# Reading an antibody interface with a cold shock domain

The target is a cold shock domain-containing protein from Poribacteria bacterium.

Target sequence: MIEKKISHLLRRTQGQIKWFDENKGYGFIISEEHYHREIFVHKSQIMDDSISLKPCQKVKFDIRQTNKGLSAVNVVPIKEWE

Starting Fv, numbered sequentially along each chain: VH: DVKLVESGGGLVKLGGSLKLSCAASGFTFSDYWMSWVRQTPEKRLELVATINPDSSLKYHPDTMKGRFTISRDNAKNTLYLQMSSLKSEDTALYYCARGDDGYDTIAAYWGQGTTLTVSS VL: DVVMTQTPLSLPVSLGDPASISCRSSQSLDAGPLGDALHWYLQKPGQSPKLLIYKASNRASGVPDKFSGSGSGTDFTLKISRVEAEDQGVYFCSQNYKPRITFGGGTKLEIK

Predicted complex (target, then binder):
């Protein structure tokens, strides 16, 4: 029950890059769907190696629970459309 | 029990086309990354393509890009691989594979494979 | 592309002896809190590959504790404490740092 509801909320959610440190290989995403919670992201989960993640870049991602807390996985940039 | 059954392999001429299918059962198909992995006659394992649950993320290695297209039909619990412009090096045993977030791999469970032979 | 290099390519072992297989990646597989994205598979004769070890050192469900994995970053090892006939087959390491999995060339383990 609770795990299913949380799992649904953890898939293909949206947010924006707070900061990313290319030297350390990690940063944080501010999640729009989790009360603006800061979600850790490791460089291994950035799906396009050629894209430098800048603050405020909008992203789609999944959230995985790890022993050290929530981590964003399968992160891709969102482009604005109108 | 996870069950993956590949089909659609066969003998195809150079430059030809073929569509592989993988029928899945024993799990909620729409929840998982699915992949095609091939084993060459030299027994090397190579990723052919991978696709996430809602098809919003797809990956094909550069050597397959433009020639092979992965797709899925979640209503039919079926994974597909459309292949075109086939080359002799595409001769292989093609496996369907299911990912697992706990194991952190796109190839946690494998089918029995279907054989593609490309001939002149 | 992340290149995975396995040694040895062929591993003849006496029944009951230990075995050790090495895997090296062309880049670090350290994914932070996700662990090392290094896995081991066993393909027994006539069968499809099956997951043996995930994230360098964790045994998949149903895998006996005679199999152990170790290493980090770029250098990894699979050990079998006592080889039995049912352990014969080809062992593959793989990286899944991103959903762009690549495999080592395989190590064929045989009872001599």
């Amino acid at each position: 029950m609770i795990e299913k509801k949380i799992s649904h909320l953890l898939r293909r959610t949206q947010g924006q890059i707070k900061w990313f440190d290319e030297n350390k290989g990690y940063g944080f995403i501010i999640s729009e769907e989790h009360y603006h919670r800061e979600i850790f992201v490791h460089k291994s989960q950035i799906m396009d190696d050629s894209i430098s993640l800048k603050p405020c870049q909008k992203v789609k991602f999944d959230i995985r629970q790890t022993n050290k807390g929530l981590s964003a996985v399968n992160v891709v940039p969102i482009k604005e459309w109108e | 029990d996870v069950k993956l059954v590949e089909s659609g392999g066969g003998l195809v001429k150079l430059g030809g086309s073929l569509k592989l299918s993988c029928a899945a059962s024993g799990f909620t198909f729409s929840d998982y990354w699915m992949s095609w992995v091939r084993q060459t006659p030299e027994k090397r394992l190579e990723l052919v393509a991978t696709i996430n649950p809602d098809s919003s993320l797809k990956y094909h290695p550069d050597t397959m890009k433009g020639r092979f297209t992965i797709s899925r039909d979640n209503a039919k619990n079926t994974l597909y691989l459309q292949m075109s412009s086939l080359k002799s090096e595409d001769t292989a045993l093609y496996y369907c594979a299911r990912g697992d977030d706990g194991y952190d791999t796109i190839a946690a469970y494998w089918g029995q494979g279907t054989t593609l032979t490309v001939s002149s | 592309d992340v290149v995975m290099t396995q040694t040895p390519l062929s591993l003849p072992v006496s029944l009951g002896d230990p075995a050790s297989i090495s895997c090296r990646s062309s880049q670090s597989l350290d994914a932070g809190p996700l662990g090392d994205a290094l896995h081991w598979y066993l393909q027994k004769p006539g069968q499809s590959p099956k997951l043996l070890i995930y994230k360098a050192s964790n045994r998949a469900s149903g895998v006996p504790d005679k199999f152990s994995g170790s290493g980090s970053g770029t250098d990894f090892t699979l050990k079998i404490s006592r080889v039995e006939a049912e352990d014969q087959g080809v062992y593959f390491c793989s990286q899944n740092y991103k959903p762009r999995i690549t495999f080592g060339g395989g190590t064929k383990l045989e009872i001599k």

Every structure and binding verdict here is predicted rather than measured.

## The loops facing Q45, R64 and N74 of the target

Q: If I introduce P to L at position 33, L to P at 34 and K to D at 98 in VL, does predicted binding go down?

A: Yes, sharply, and no reliable pose emerges. Originally, VL P33 rests on target F40 and K68, VL L34 on Q45 and V73, and VL K98 pairs with D49, which an aspartate would probably repel. (Residues without a chain label are the target's.)

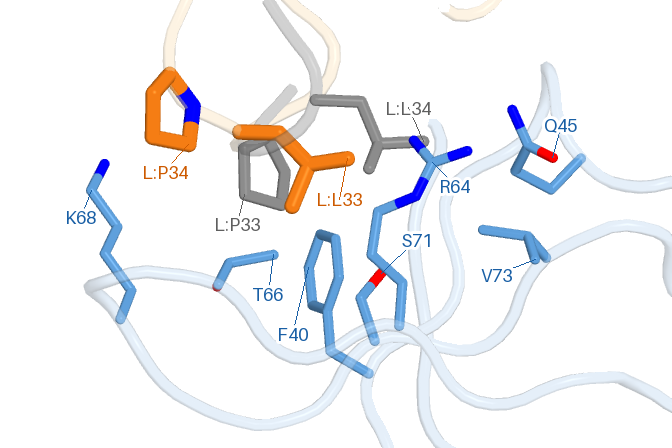
VL P33L and L34P near F40, Q45 and V73, with old side chains gray, new ones orange and target residues blue. These views use one predicted model apiece and draw its polar contacts as dashes; the discussion ignores those that don't recur across predictions.

Q: Do D to P at position 101 and D to Y at 104 in VH, with A to P at VL 31, improve or spoil predicted binding?

A: They spoil it badly, leaving the placement uncertain. Both aspartates form salt bridges with R64, and removing the pair may be costly.

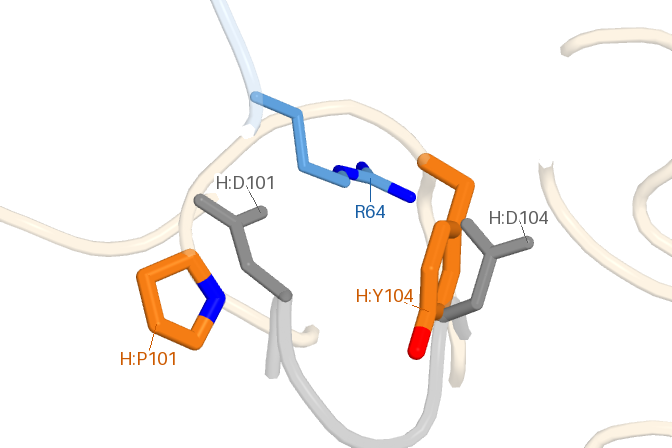
VH D101P and D104Y beside R64, overlaid on the earlier pose.

Q: Are W to Y at position 33, L to V at 57 and D to W at 101 in VH beneficial?

A: No, the prediction is far worse, with no trustworthy pose. Smaller side chains replace those touching N74 and V76, and R64 loses an acidic partner.

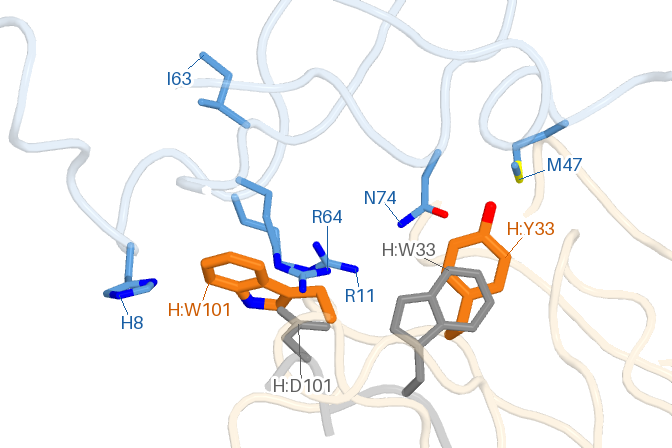
VH D101W and W33Y near R64 and N74.

Q: Up, down or flat: binding after T to N at VH position 105, D to E at VL 30 and L to F at VL 34?

A: Up, as modelled, making this the baseline. VL F34 keeps leucine's contacts with Q45 and V73 and adds R64 and T66, so its broader ring plausibly helps; the other two positions hardly engage. The pose also shifts, bringing VH Y103 against D62 and R64 and breaking the VH D104 salt bridge.

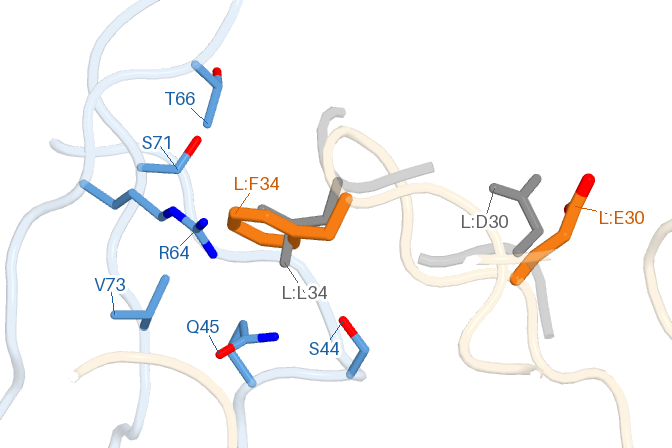
VL L34F and D30E near Q45, T66 and V73.

## The surfaces around target F40, S44 and V76

Q: Claim: L to F at VH position 57, with P to A at 33 and R to G at 100 in VL, beats the baseline. Agree?

A: Disagree; predicted binding is much weaker and the pose unresolved. A ring may crowd the spot where VH L57 meets N74 and V76, while alanine offers F40, H42 and T66 less surface than proline.

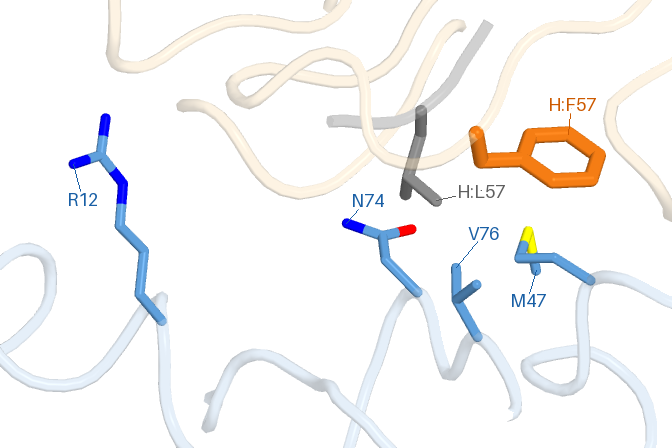
VH L57F near N74 and V76.

Q: True or false: P to D at position 33, K to Y at 55 and Y to N at 97 in VL weaken predicted binding.

A: True. VL D33 gains hydrogen bonds to T66 and S71, and VL Y55 removes a positive charge near R64. However, VL N97 only grazes S44, where tyrosine packed, and VL G32 loses its backbone hydrogen bond to H42, losses that may outweigh the gains.

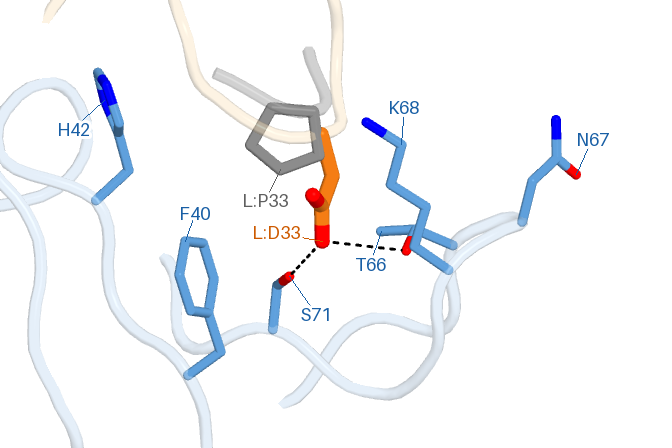
VL P33D near F40, T66 and S71.

Q: With S to P at position 30, D to V at 101 and Y to Q at 103 in VH, does predicted binding fall?

A: No, it holds steady, and the baseline stays. VH V101 trades the R64 salt bridge for contact with E3, while VH Q103 keeps most of tyrosine's contacts. That bridge looks dispensable here.

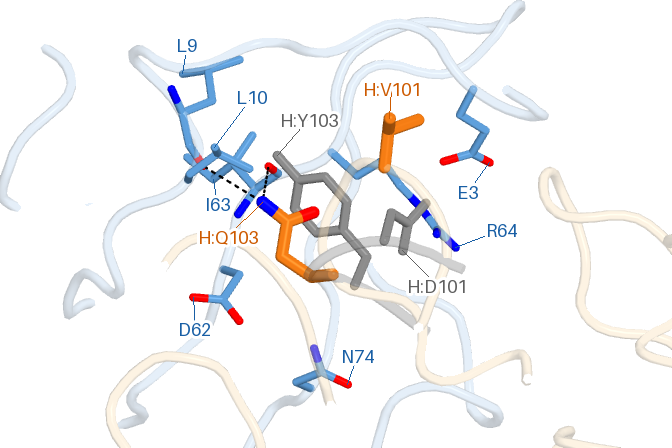
VH Y103Q and D101V near E3, D62 and R64.

Q: Do E to L at position 30, G to H at 32 and K to Y at 98 in VL help or hurt?

A: They hurt predicted binding greatly, and no dependable pose remains. In the baseline, VL K98 lies along S44, I46 and M47 and pairs with D49, a charge pairing tyrosine cannot supply.

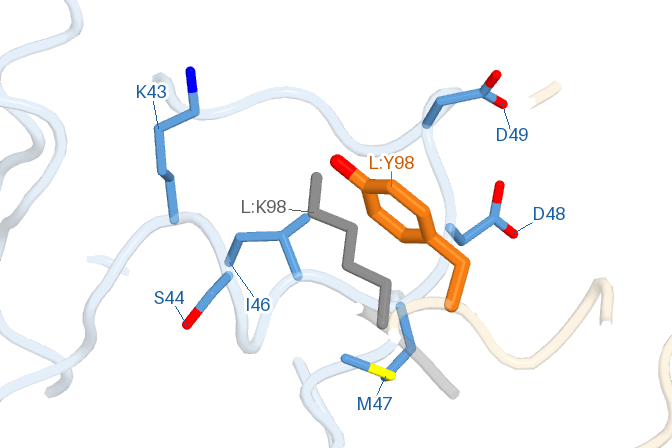
VL K98Y near S44, I46 and D49.

Q: Are E to K at position 30, A to D at 31 and D to E at 36 in VL an advantage?

A: No, the model strongly disfavors them and cannot place the antibody confidently. These positions touch the target faintly at most, so contacts don't explain it.

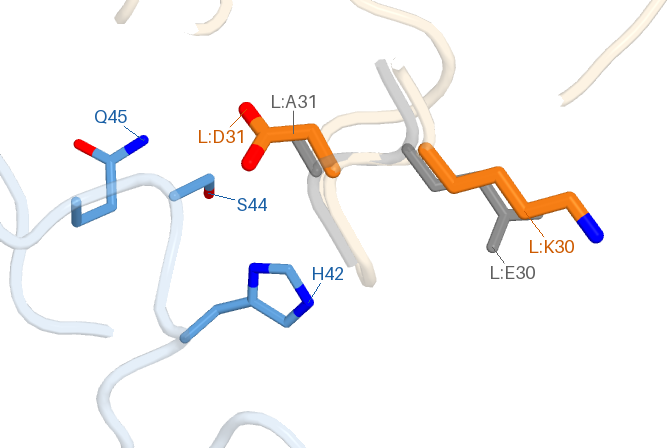
VL A31D and E30K near H42 and S44, overlaid on the earlier pose.

## The target's R11 and R12 and the neighboring loops

Q: Up, down or flat: D to Q at position 54 and L to W at 57 in VH, with Y to W at VL 97?

A: Far down in the prediction, without a convincing pose. The tryptophans may be too bulky where VH L57 meets V76 and VL Y97 meets S44.

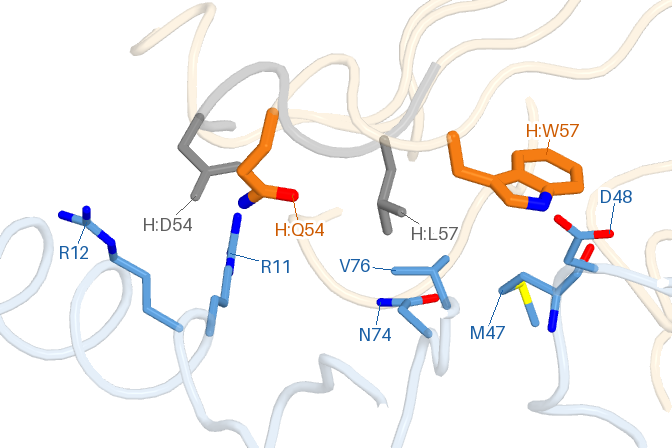
VH L57W and D54Q near R12 and V76.

Q: Claim: Y to F at position 32 and D to E at 54 in VH, with P to G at VL 99, bind better. Agree?

A: Agree, predicted binding improves, and this becomes the baseline. VH D54 only brushes R12, whereas the longer glutamate packs against it and forms a salt bridge with R11. That reach may explain the gain, since the other two positions lose contact with I6 and loosen it with M47.

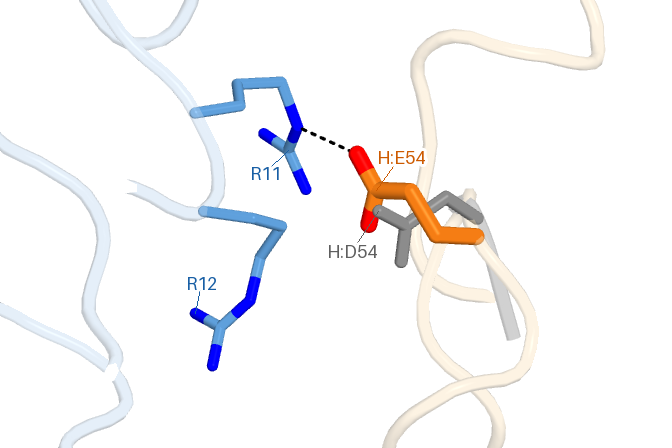
VH D54E beside R11 and R12.

Q: True or false: E to D at position 54 and D to L at 100 in VH, with A to D at VL 31, lower predicted affinity.

A: True. The shorter VH D54 loses the R11 salt bridge. VL D31 gains hydrogen bonds to S44 and Q45, but VL G32 loses its bond to H42.

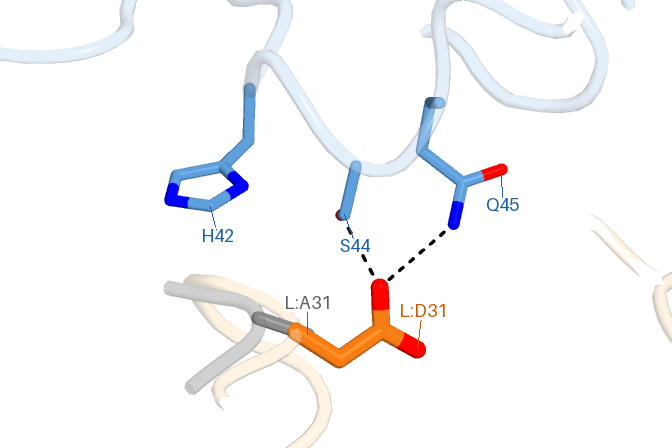
VL A31D near H42, S44 and Q45.

## The target's R64 and N74 patch and its edges

Q: Does predicted binding drop after Y to R at VH position 103, with Y to W at 54 and G to H at 99 in VL?

A: No, it is roughly level, so the baseline stands. VH 103 is now marginal with either side chain. VL H99 adds a hydrogen bond to N74, perhaps offsetting lost packing on R12 and I46.

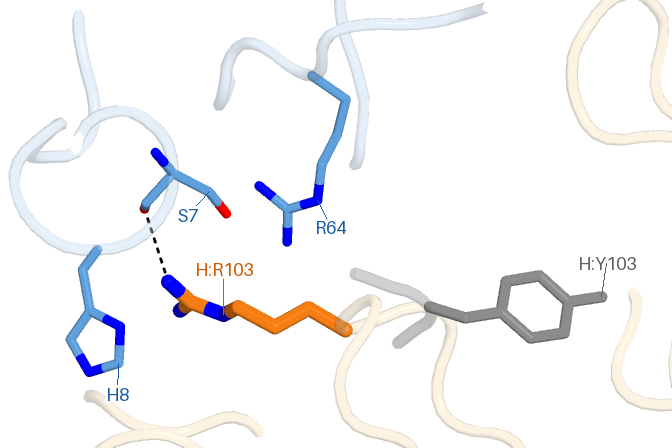
VH Y103R near S7 and R64.

Q: Do D to T at position 31 and D to Q at 104 in VH, with Y to F at VL 54, improve or spoil binding?

A: They are predicted to spoil it. In this baseline, VH D104 pairs with R64 and hydrogen-bonds to N74, despite sitting near acidic D62; neutral glutamine does neither. VH T31 lets go of H8, and the R11 salt bridge disappears too.

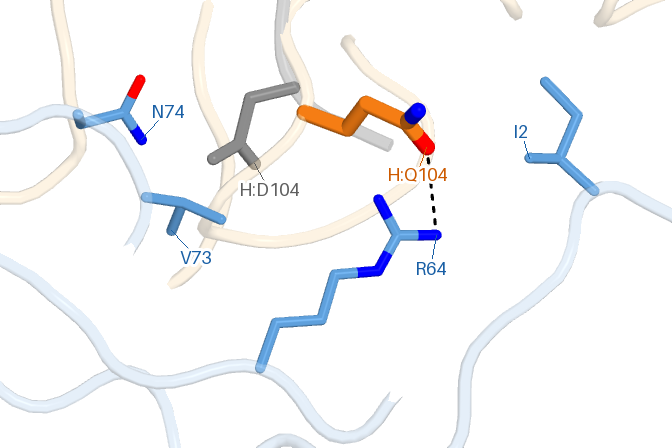
VH D104Q near R64 and N74.

Q: Is L to K at VH position 57, with E to D at 30 and F to H at 34 in VL, beneficial?

A: No, it is predicted to be very detrimental. VL H34 keeps Q45 but loses T66 and V73, suggesting this patch prefers a nonpolar ring. VH K57 abandons V76 for M47, and VL R100 loses its hydrogen bond to the M47 backbone.

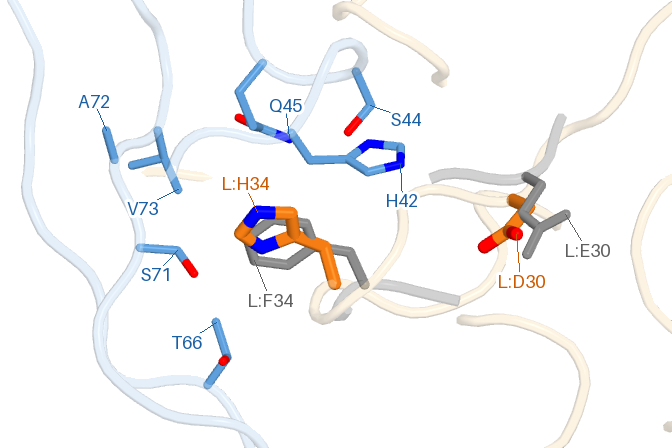
VL F34H and E30D near Q45, T66 and V73.

Q: Up, down or flat: S to G at position 56 and D to V at 104 in VH, with Y to W at VL 54?

A: Down, by prediction. Valine, like glutamine, gives up R64 and N74. New contacts from VL W54 to I2 and VL S61 to M1 apparently cannot compensate.

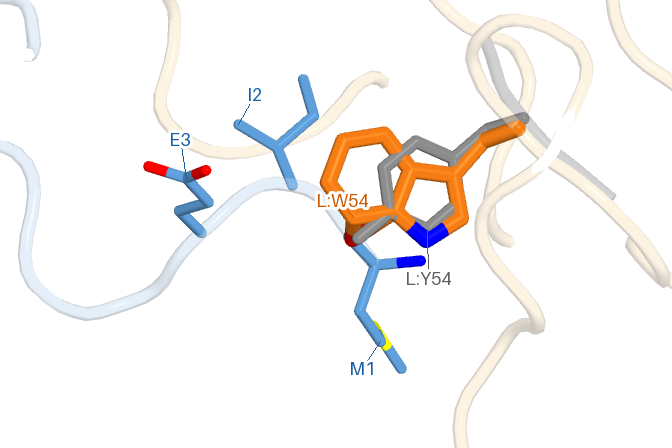
VL Y54W near M1, I2 and E3.

Q: Claim: N to L at position 52 and Y to F at 103 in VH, with K to H at VL 98, beat the baseline. Agree?

A: Disagree; modelled binding is far poorer, although VH F103 packs against S7, D62, R64 and V73. VL H98 keeps the hydrogen bond to I46 but loses packing there, and the R11 salt bridge goes. These changes hardly explain so large a fall.

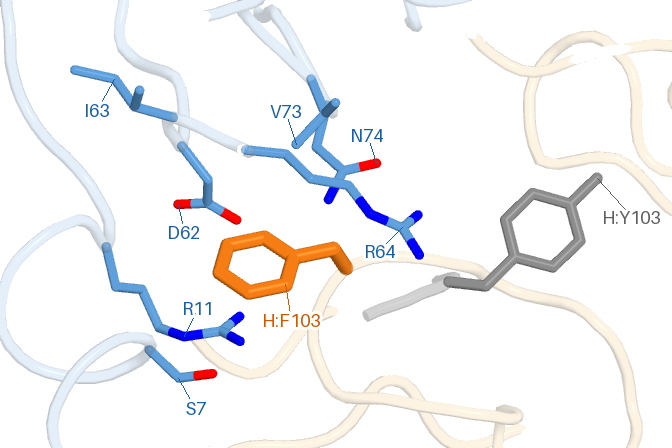
VH Y103F near D62, R64 and V73, with the old binder overlaid on the new pose.

Q: True or false: D to W at position 100 and G to R at 102 in VH, with G to L at VL 32, loosen binding.

A: False; predicted binding is about equal, and the baseline is kept. VL L32 swaps a hydrogen bond to H42 for packing, VH R102 loses glycine's backbone bond to R64, and VH E54 releases R11 and R12. The contacts leave the tie unexplained, but suggest none of these bonds is indispensable.

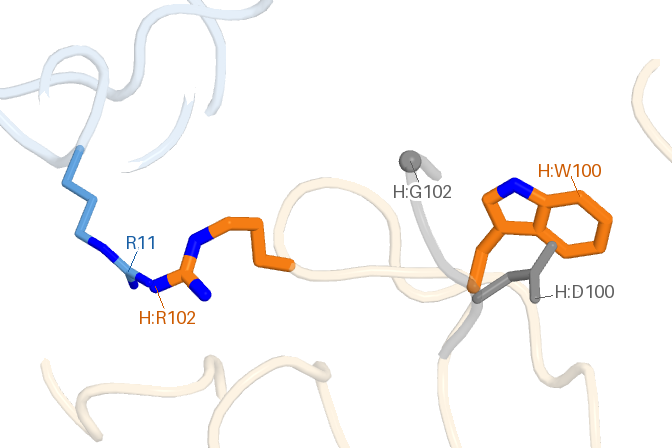
VH G102R and D100W near R11, with the old binder overlaid on the new pose.

## The whole interface

The best design carries VH Y32F, D54E and T105N with VL D30E, L34F and P99G. It is predicted to bind far better than the start, with moderate confidence in its interface.

Final sequence: VH: DVKLVESGGGLVKLGGSLKLSCAASGFTFSDFWMSWVRQTPEKRLELVATINPESSLKYHPDTMKGRFTISRDNAKNTLYLQMSSLKSEDTALYYCARGDDGYDNIAAYWGQGTTLTVSS VL: DVVMTQTPLSLPVSLGDPASISCRSSQSLEAGPFGDALHWYLQKPGQSPKLLIYKASNRASGVPDKFSGSGSGTDFTLKISRVEAEDQGVYFCSQNYKGRITFGGGTKLEIK

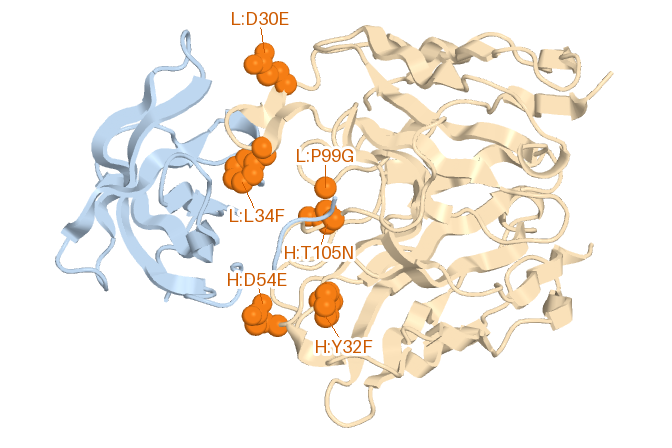
The final complex, with the target pale blue, the binder pale orange and changed side chains as orange spheres.

Every step combines mutations, so individual preferences are inferences. The predictions favor acids facing the target's arginines: a long glutamate at VH 54 for R11, and aspartate at VH 104 for R64 and N74. They favor nonpolar packing from VL F34 on Q45, T66 and V73, VL P33 on F40, and VH L57 on V76. Along S44 to D49, they favor VL Y97 and the long, basic VL K98 and R100.

Avoid aromatic or charged replacements at VH 57, histidine at VL 34, neutral residues at VH 104 and losing the lysine at VL 98. Extra hydrogen bonds are no guarantee of better predicted binding when established packing is lost.